# Shaping a minibinder for a CENP-V/GFA domain protein

The starting design is a 66-residue minibinder with four helices, set against a CENP-V/GFA domain-containing protein from Aspergillaceae. Helix 2 lies across the target's strands, offering both charged and nonpolar side chains, while helix 4 rests on neighbouring target loops.

Target sequence: MPTATCACNAVRIEFAEACVCHCLECRKSSGSTHGLNLIVPGVGFLISGNPTAFSYKANSGCRVNRYFCSKCGINLYSDAEGVPVKFVKSGAVDDLVLDECNPNIEFFVRRRPAWQGSITGAEQKDDM

Starting binder sequence: SKMSRKEIAEETYRLLQYMLRNGMSDEEINDLAAMGEDRFYRMLDKMSLEEMEEFMEAMRRAIENN

All structures and binding effects here are computed, not measured. Each design is compared with the parent sequence, the best one so far, and mutations always refer to the binder.

## Helix 2 and the flanking contacts

Q: Give me a call on N30L, in helix 2: keep, cut, or indifferent?

A: Keep; predicted binding improves, and this becomes the parent sequence. Asn30 lies against target Cys21 and Met128, whereas Leu30 meets target Phe107 and Met128. Leucine probably suits these nonpolar neighbours better than a polar amide does.

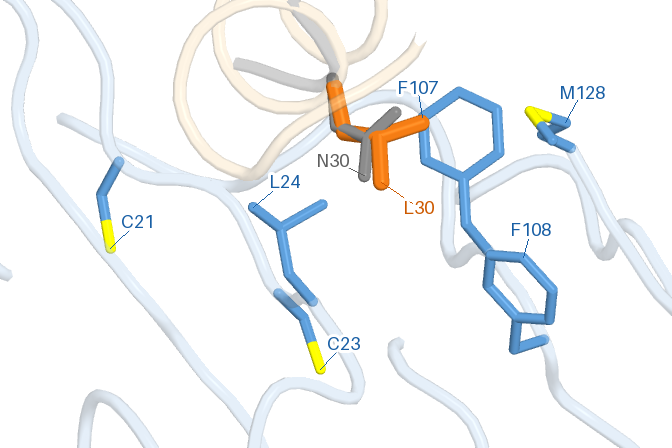
N30L near target Cys21, Phe107 and Met128, with the old side chain gray, the new one orange and target residues blue. Throughout, dashed lines are the polar contacts of just the one model drawn; the text follows the consensus of the predictions, so the two can differ.

Q: Does A62M, in helix 4, weaken the interaction with the target?

A: Yes, the predicted interaction weakens. Methionine still touches target Cys62, but binder Asn65 loses its backbone hydrogen bond to target Lys57. The added bulk may nudge the helix end aside.

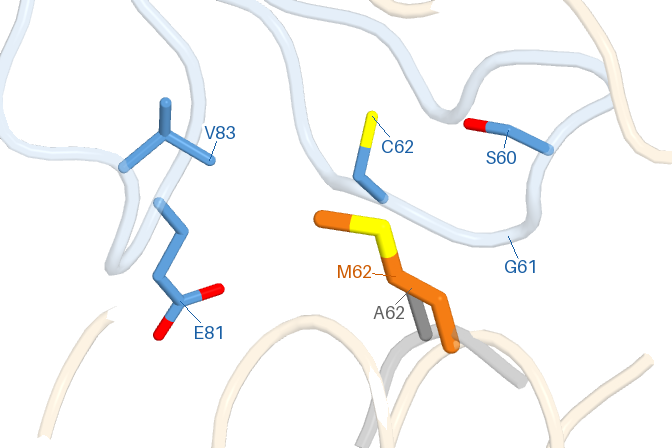
A62M beside target Ser60, Gly61 and Cys62.

Q: Claim: the S25K design and the parent sequence bind about equally. True or false?

A: False; the design is predicted to bind worse. In the loop before helix 2, lysine keeps target Met128 and reaches Phe108. However, the backbone hydrogen bonds from binder positions 23 and 25 to target Asn59 disappear, which may outweigh that gain.

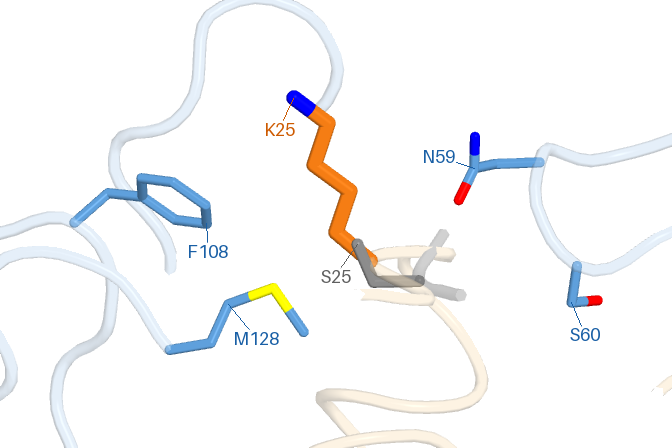
S25K with target Asn59, Phe108 and Met128.

Q: Compare the design carrying M19R, L30F, R39L and E51S with the parent sequence: which binds more tightly?

A: The parent sequence, by a wide predicted margin. Its Met19 touches target Ser60, Leu30 target Phe107, Arg39 target Asn104, and Glu51 target Pro84. The new design cannot be placed reliably, so contacts cannot tell us which mutation matters.

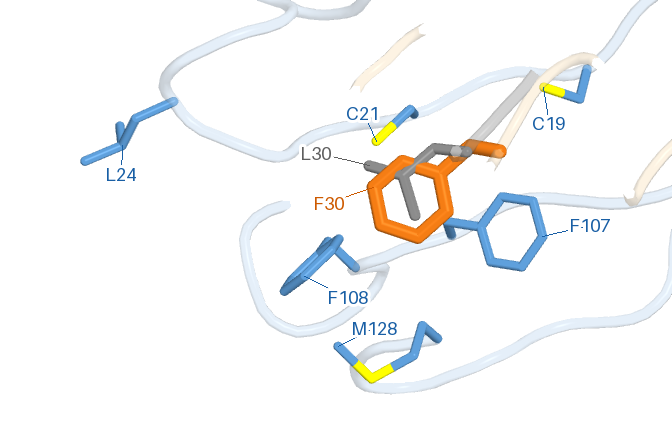
L30F among target Cys21, Phe107, Phe108 and Met128.

## Around the middle of helix 2

Q: What is your call on L20R, G23S, D31Y and A62G together: keep, cut, or indifferent?

A: Cut; predicted binding worsens. Tyr31 retains the hydrogen bond to target Asn37 and reaches Cys19, Cys21 and Phe107. But Arg20 brings its positive charge near target Lys125, and Ser23 lacks glycine's backbone bond to target Asn59. Either could contribute, though neither is tested alone.

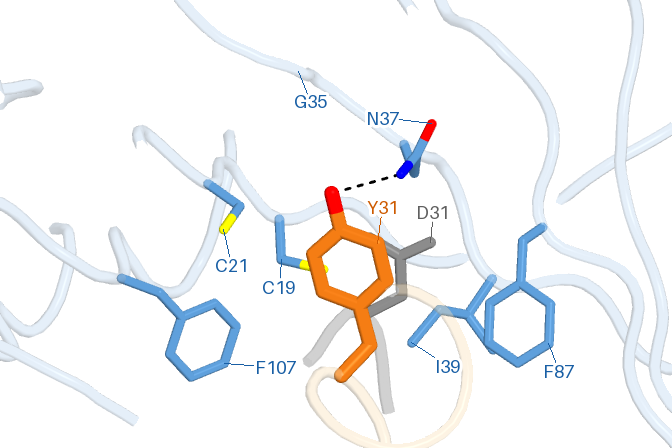
D31Y with target Cys19, Asn37, Phe87 and Phe107.

Q: Does D31A weaken the interaction?

A: Yes, the modelled interaction is weaker. Alanine stays against target Phe87 but gives up Ile39 and the hydrogen bond to Asn37. A methyl group seems unable to replace aspartate's reach and polarity.

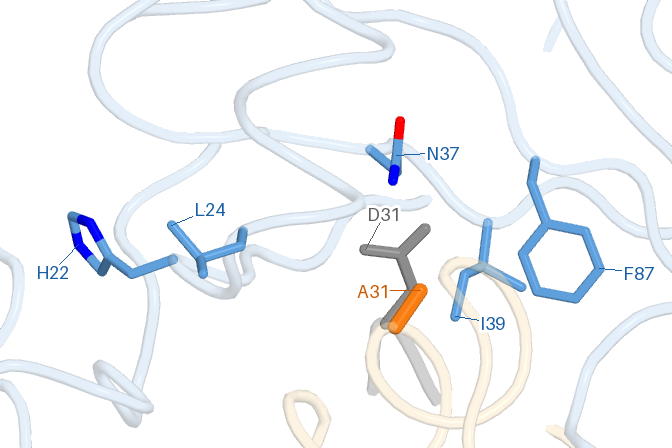
D31A facing target Asn37, Ile39 and Phe87.

Q: Claim: the L32Y design binds about as well as the parent sequence. True or false?

A: False; its predicted binding is far worse. Tyrosine keeps leucine's contact with target Phe87 and adds Ile39, which binder Asp31 stops touching. The contacts hardly explain so large a drop, though a bulky ring with a hydroxyl may fit this nonpolar spot poorly.

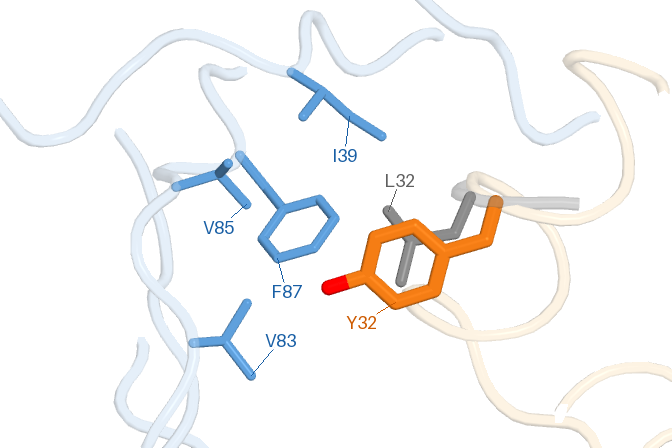
L32Y near target Ile39, Val85 and Phe87.

Q: Which binds more tightly, the D31G design or the parent sequence?

A: The parent sequence is predicted to. Gly31 only grazes target Cys19, Ile39 and Phe87, and makes no hydrogen bond to Asn37. Glycine's flexibility may also loosen the helix.

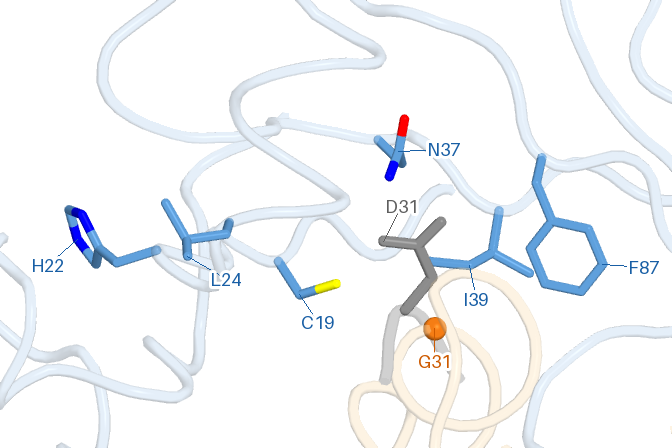
D31G with target Cys19, Asn37, Ile39 and Phe87.

Q: Give me a call on M19F, E27V, L32F and A33S together: keep, cut, or indifferent?

A: Cut; predicted binding worsens greatly, and the binder's placement becomes uncertain. Valine cannot reproduce Glu27's salt bridge to target Lys89 or its hydrogen bonds to target Ser29 and Asn37. That is one plausible cause, but the residues facing target Ser60, Phe87 and Phe107 change too.

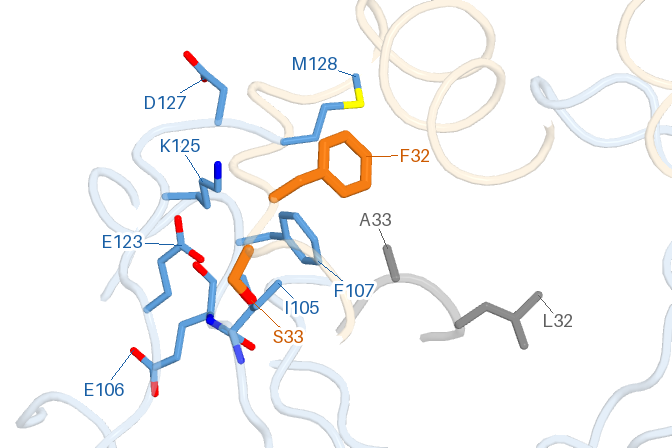
A33S and L32F, overlaid on the parent's pose, with target Ile105, Phe107 and Met128.

## Helix 4 and the target loop beside it

Q: Does A58H weaken the interaction?

A: Yes, the predicted interaction is far weaker. Ala58 sits against target Gly82; histidine keeps that contact and hydrogen-bonds to the backbone of target Glu81. Meanwhile, backbone bonds to target Asn104 and Lys57 vanish, suggesting that the binder shifts to accommodate the ring.

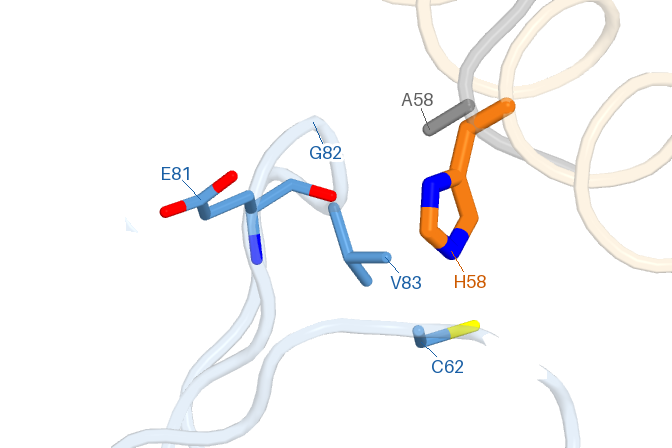
A58H beside target Glu81 and Gly82.

Q: Claim: the F55M design and the parent sequence bind about equally. True or false?

A: False; the design is expected to bind worse. Both side chains touch target Val83 and Pro84. Met55 adds a backbone bond to target Gly82, while bonds to target Asn102 and Asn104 are lost elsewhere. The rigid ring may fit this loop better than a flexible chain.

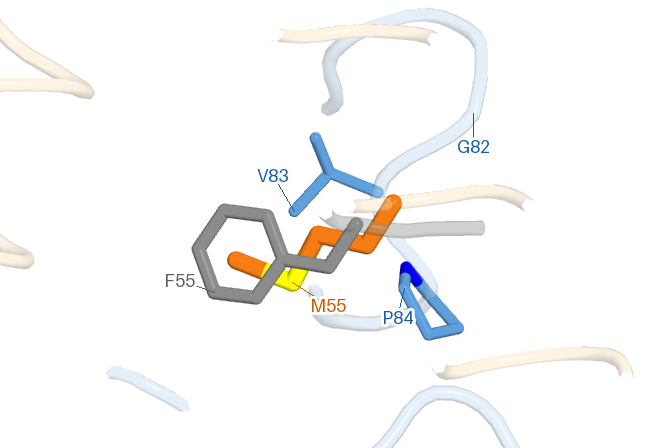
F55M against target Gly82, Val83 and Pro84.

## Helices 2 and 3 and their surroundings

Q: Compare the design carrying S25K, D31N, R39A and E54M with the parent sequence: which binds more tightly?

A: The new design is predicted to, and all four mutations pass into the parent sequence. Asn31 keeps the hydrogen bond to target Asn37 and adds contact with Cys19, without placing a charge beside Phe87. Ala39 touches target Glu17 in place of Val20, Asn102 and Asn104, and Met54 stays on target Gly82. No single mutation earns the credit, and S25K was unfavorable alone.

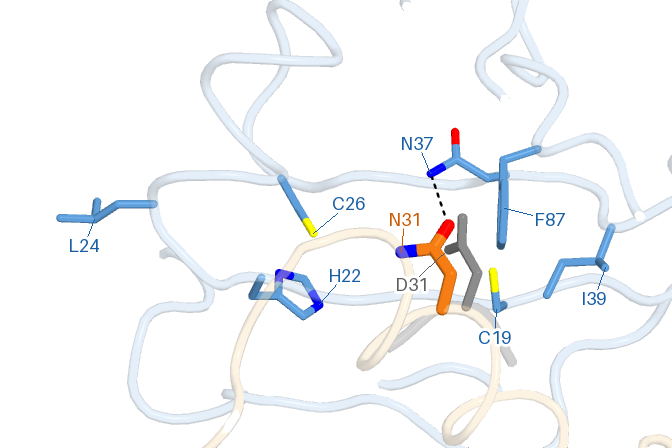
D31N with target Cys19, Asn37 and Phe87.

Q: Make a call on M24H, M35V, A39R and M43L together: keep, cut, or indifferent?

A: Cut; predicted binding is far worse. In helix 3, Met43 spans target Phe15, Glu17, Ile39, Val40, Pro41 and Val85, while Leu43 retains only Val85. Val35 loses target Ile39 and the backbone bond to Asn104. Arg39 gains a salt bridge to target Glu17, but the lost methionine packing may matter more.

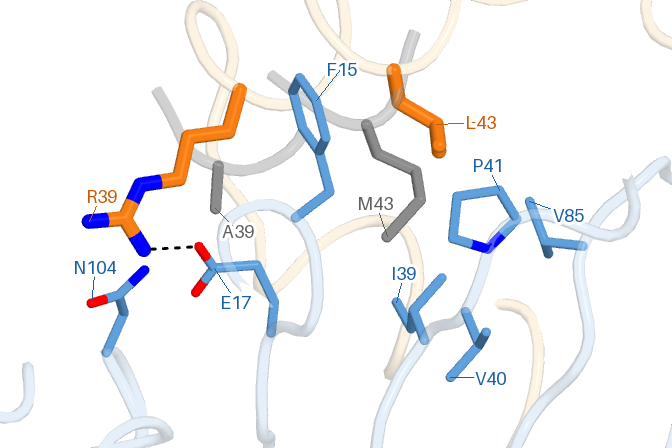
M43L and A39R with target Phe15, Glu17, Ile39 and Val85.

Q: Does combining E27M, L30I, L32P and N66R weaken the interaction?

A: Yes, the computed interaction weakens sharply, with no dependable model of the complex. Methionine lacks Glu27's charge for target Lys89, and proline probably disrupts helix 2 over target Phe87. The changes facing target Phe107 and Ser60 may also contribute.

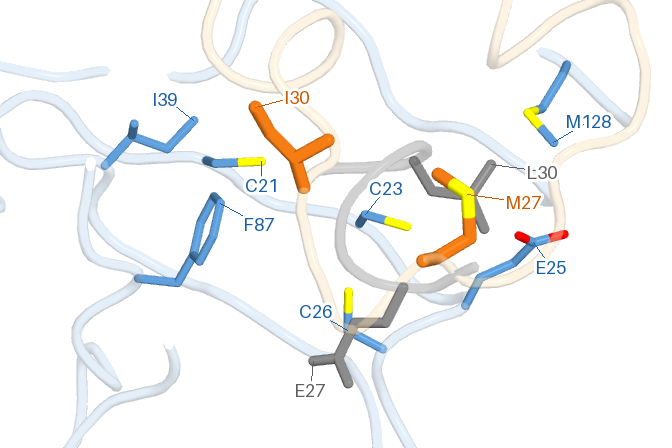
E27M and L30I with target Cys21, Glu25, Cys26 and Met128.

Q: Claim: a design with L30A, A33E, R42F and F55D binds about as well as the parent sequence. True or false?

A: False; it is predicted to bind far worse, and where it sits is unclear. Judging from the parent, it shrinks a nonpolar contact at target Phe107, puts charges near target Phe107 and Val83, and removes Arg42's salt bridge to target Glu17.

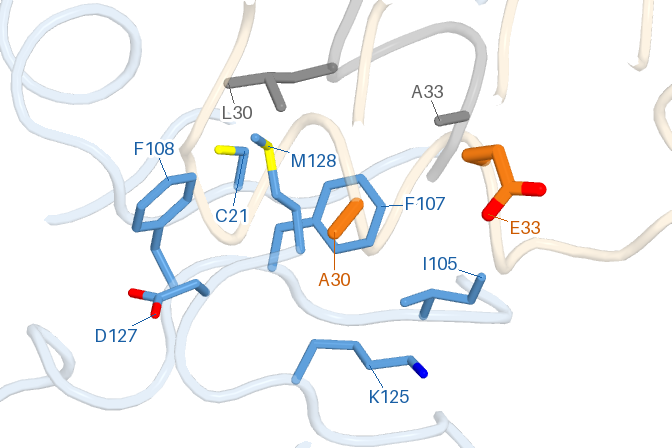
L30A and A33E, overlaid on the parent's pose, with target Cys21, Phe107 and Met128.

Q: Which binds more tightly, the parent sequence or a design with E27K, L30K, A33E and M35N?

A: The parent sequence, by a large predicted margin. No trustworthy arrangement emerges for this design, but Lys27 would likely repel target Lys89. The other mutations put charged or polar groups where nonpolar ones meet target Phe107 and Ile39.

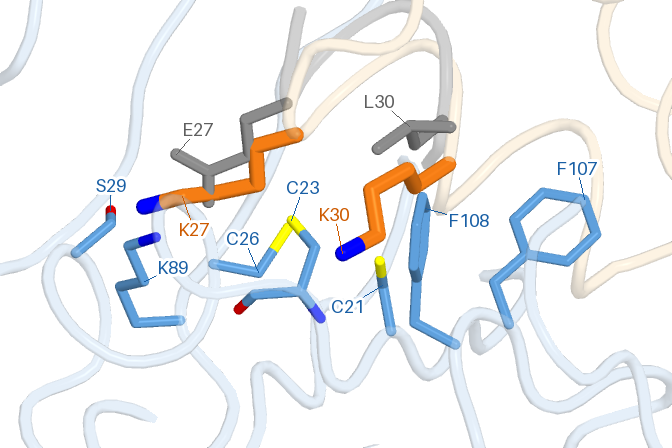
E27K and L30K, overlaid on the parent's pose, with target Ser29, Lys89 and Phe107.

Q: Give me a call on R42Q, in helix 3: keep, cut, or indifferent?

A: Cut; predicted binding falls steeply. Arg42 forms a salt bridge with target Glu17, whereas neutral glutamine finds no lasting partner on the target. This lone mutation suggests that the charge pair is important.

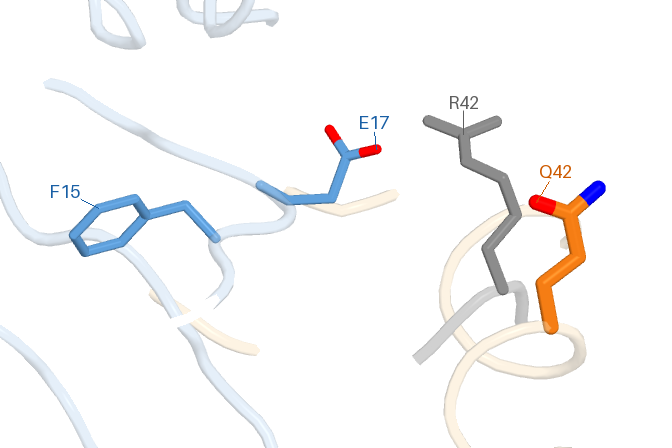
R42Q near target Phe15 and Glu17.

Q: Does I29A, in helix 2, weaken the interaction?

A: No, the predicted interaction tightens, and the mutation is kept. Ile29 only brushes target Ser60, and alanine makes no consistent contact. Elsewhere, binder Leu20 gains target Met128 and binder Leu32 gains target Ile39. A small, helix-favoring residue may let its neighbours settle better.

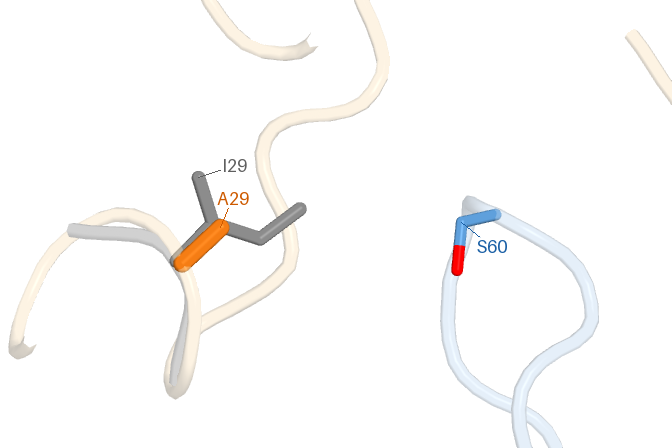
I29A beside target Ser60.

## The whole interface

The best design overall carries S25K, I29A, N30L, D31N, R39A and E54M. It is predicted to bind far better than the start, with a confidently modelled interface.

Final binder sequence: SKMSRKEIAEETYRLLQYMLRNGMKDEEALNLAAMGEDAFYRMLDKMSLEEMEMFMEAMRRAIENN

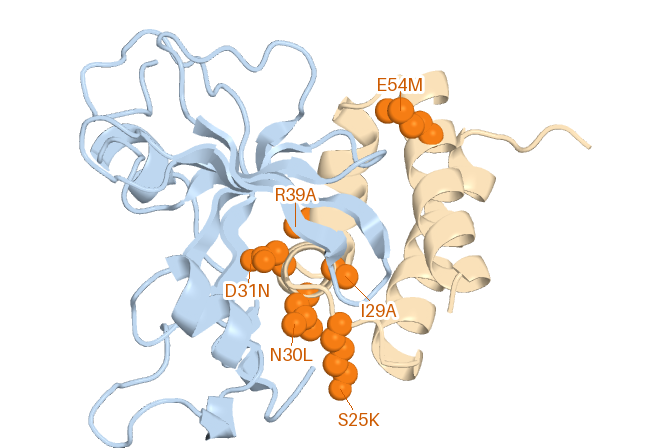
The final complex, with the target pale blue, the binder pale orange and the mutated side chains as orange spheres.

The predictions favor a helix 2 that matches the target patch by patch. Glu27 pairs with target Lys89, although its importance is inferred only from combined mutations. Leucine suits position 30 beside target Phe107 and Met128, and position 32 beside target Phe87. Position 31 does best with a compact hydrogen-bonding partner for target Asn37, and alanine is preferred to isoleucine at 29.

On helix 3, they favor positive Arg42 opposite target Glu17 and, less certainly, a long nonpolar Met43, which shares target Ile39 with Met35 of helix 2. On helix 4, they favor aromatic Phe55 against target Val83 and Pro84, with small alanines at 58 and 62.

The predictions argue against bulk at those alanines, tyrosine at 32, stripping the side chain at 31 and neutralizing 42. The combined mutations also caution against proline within helix 2 and against charges facing the target's nonpolar Phe107 patch.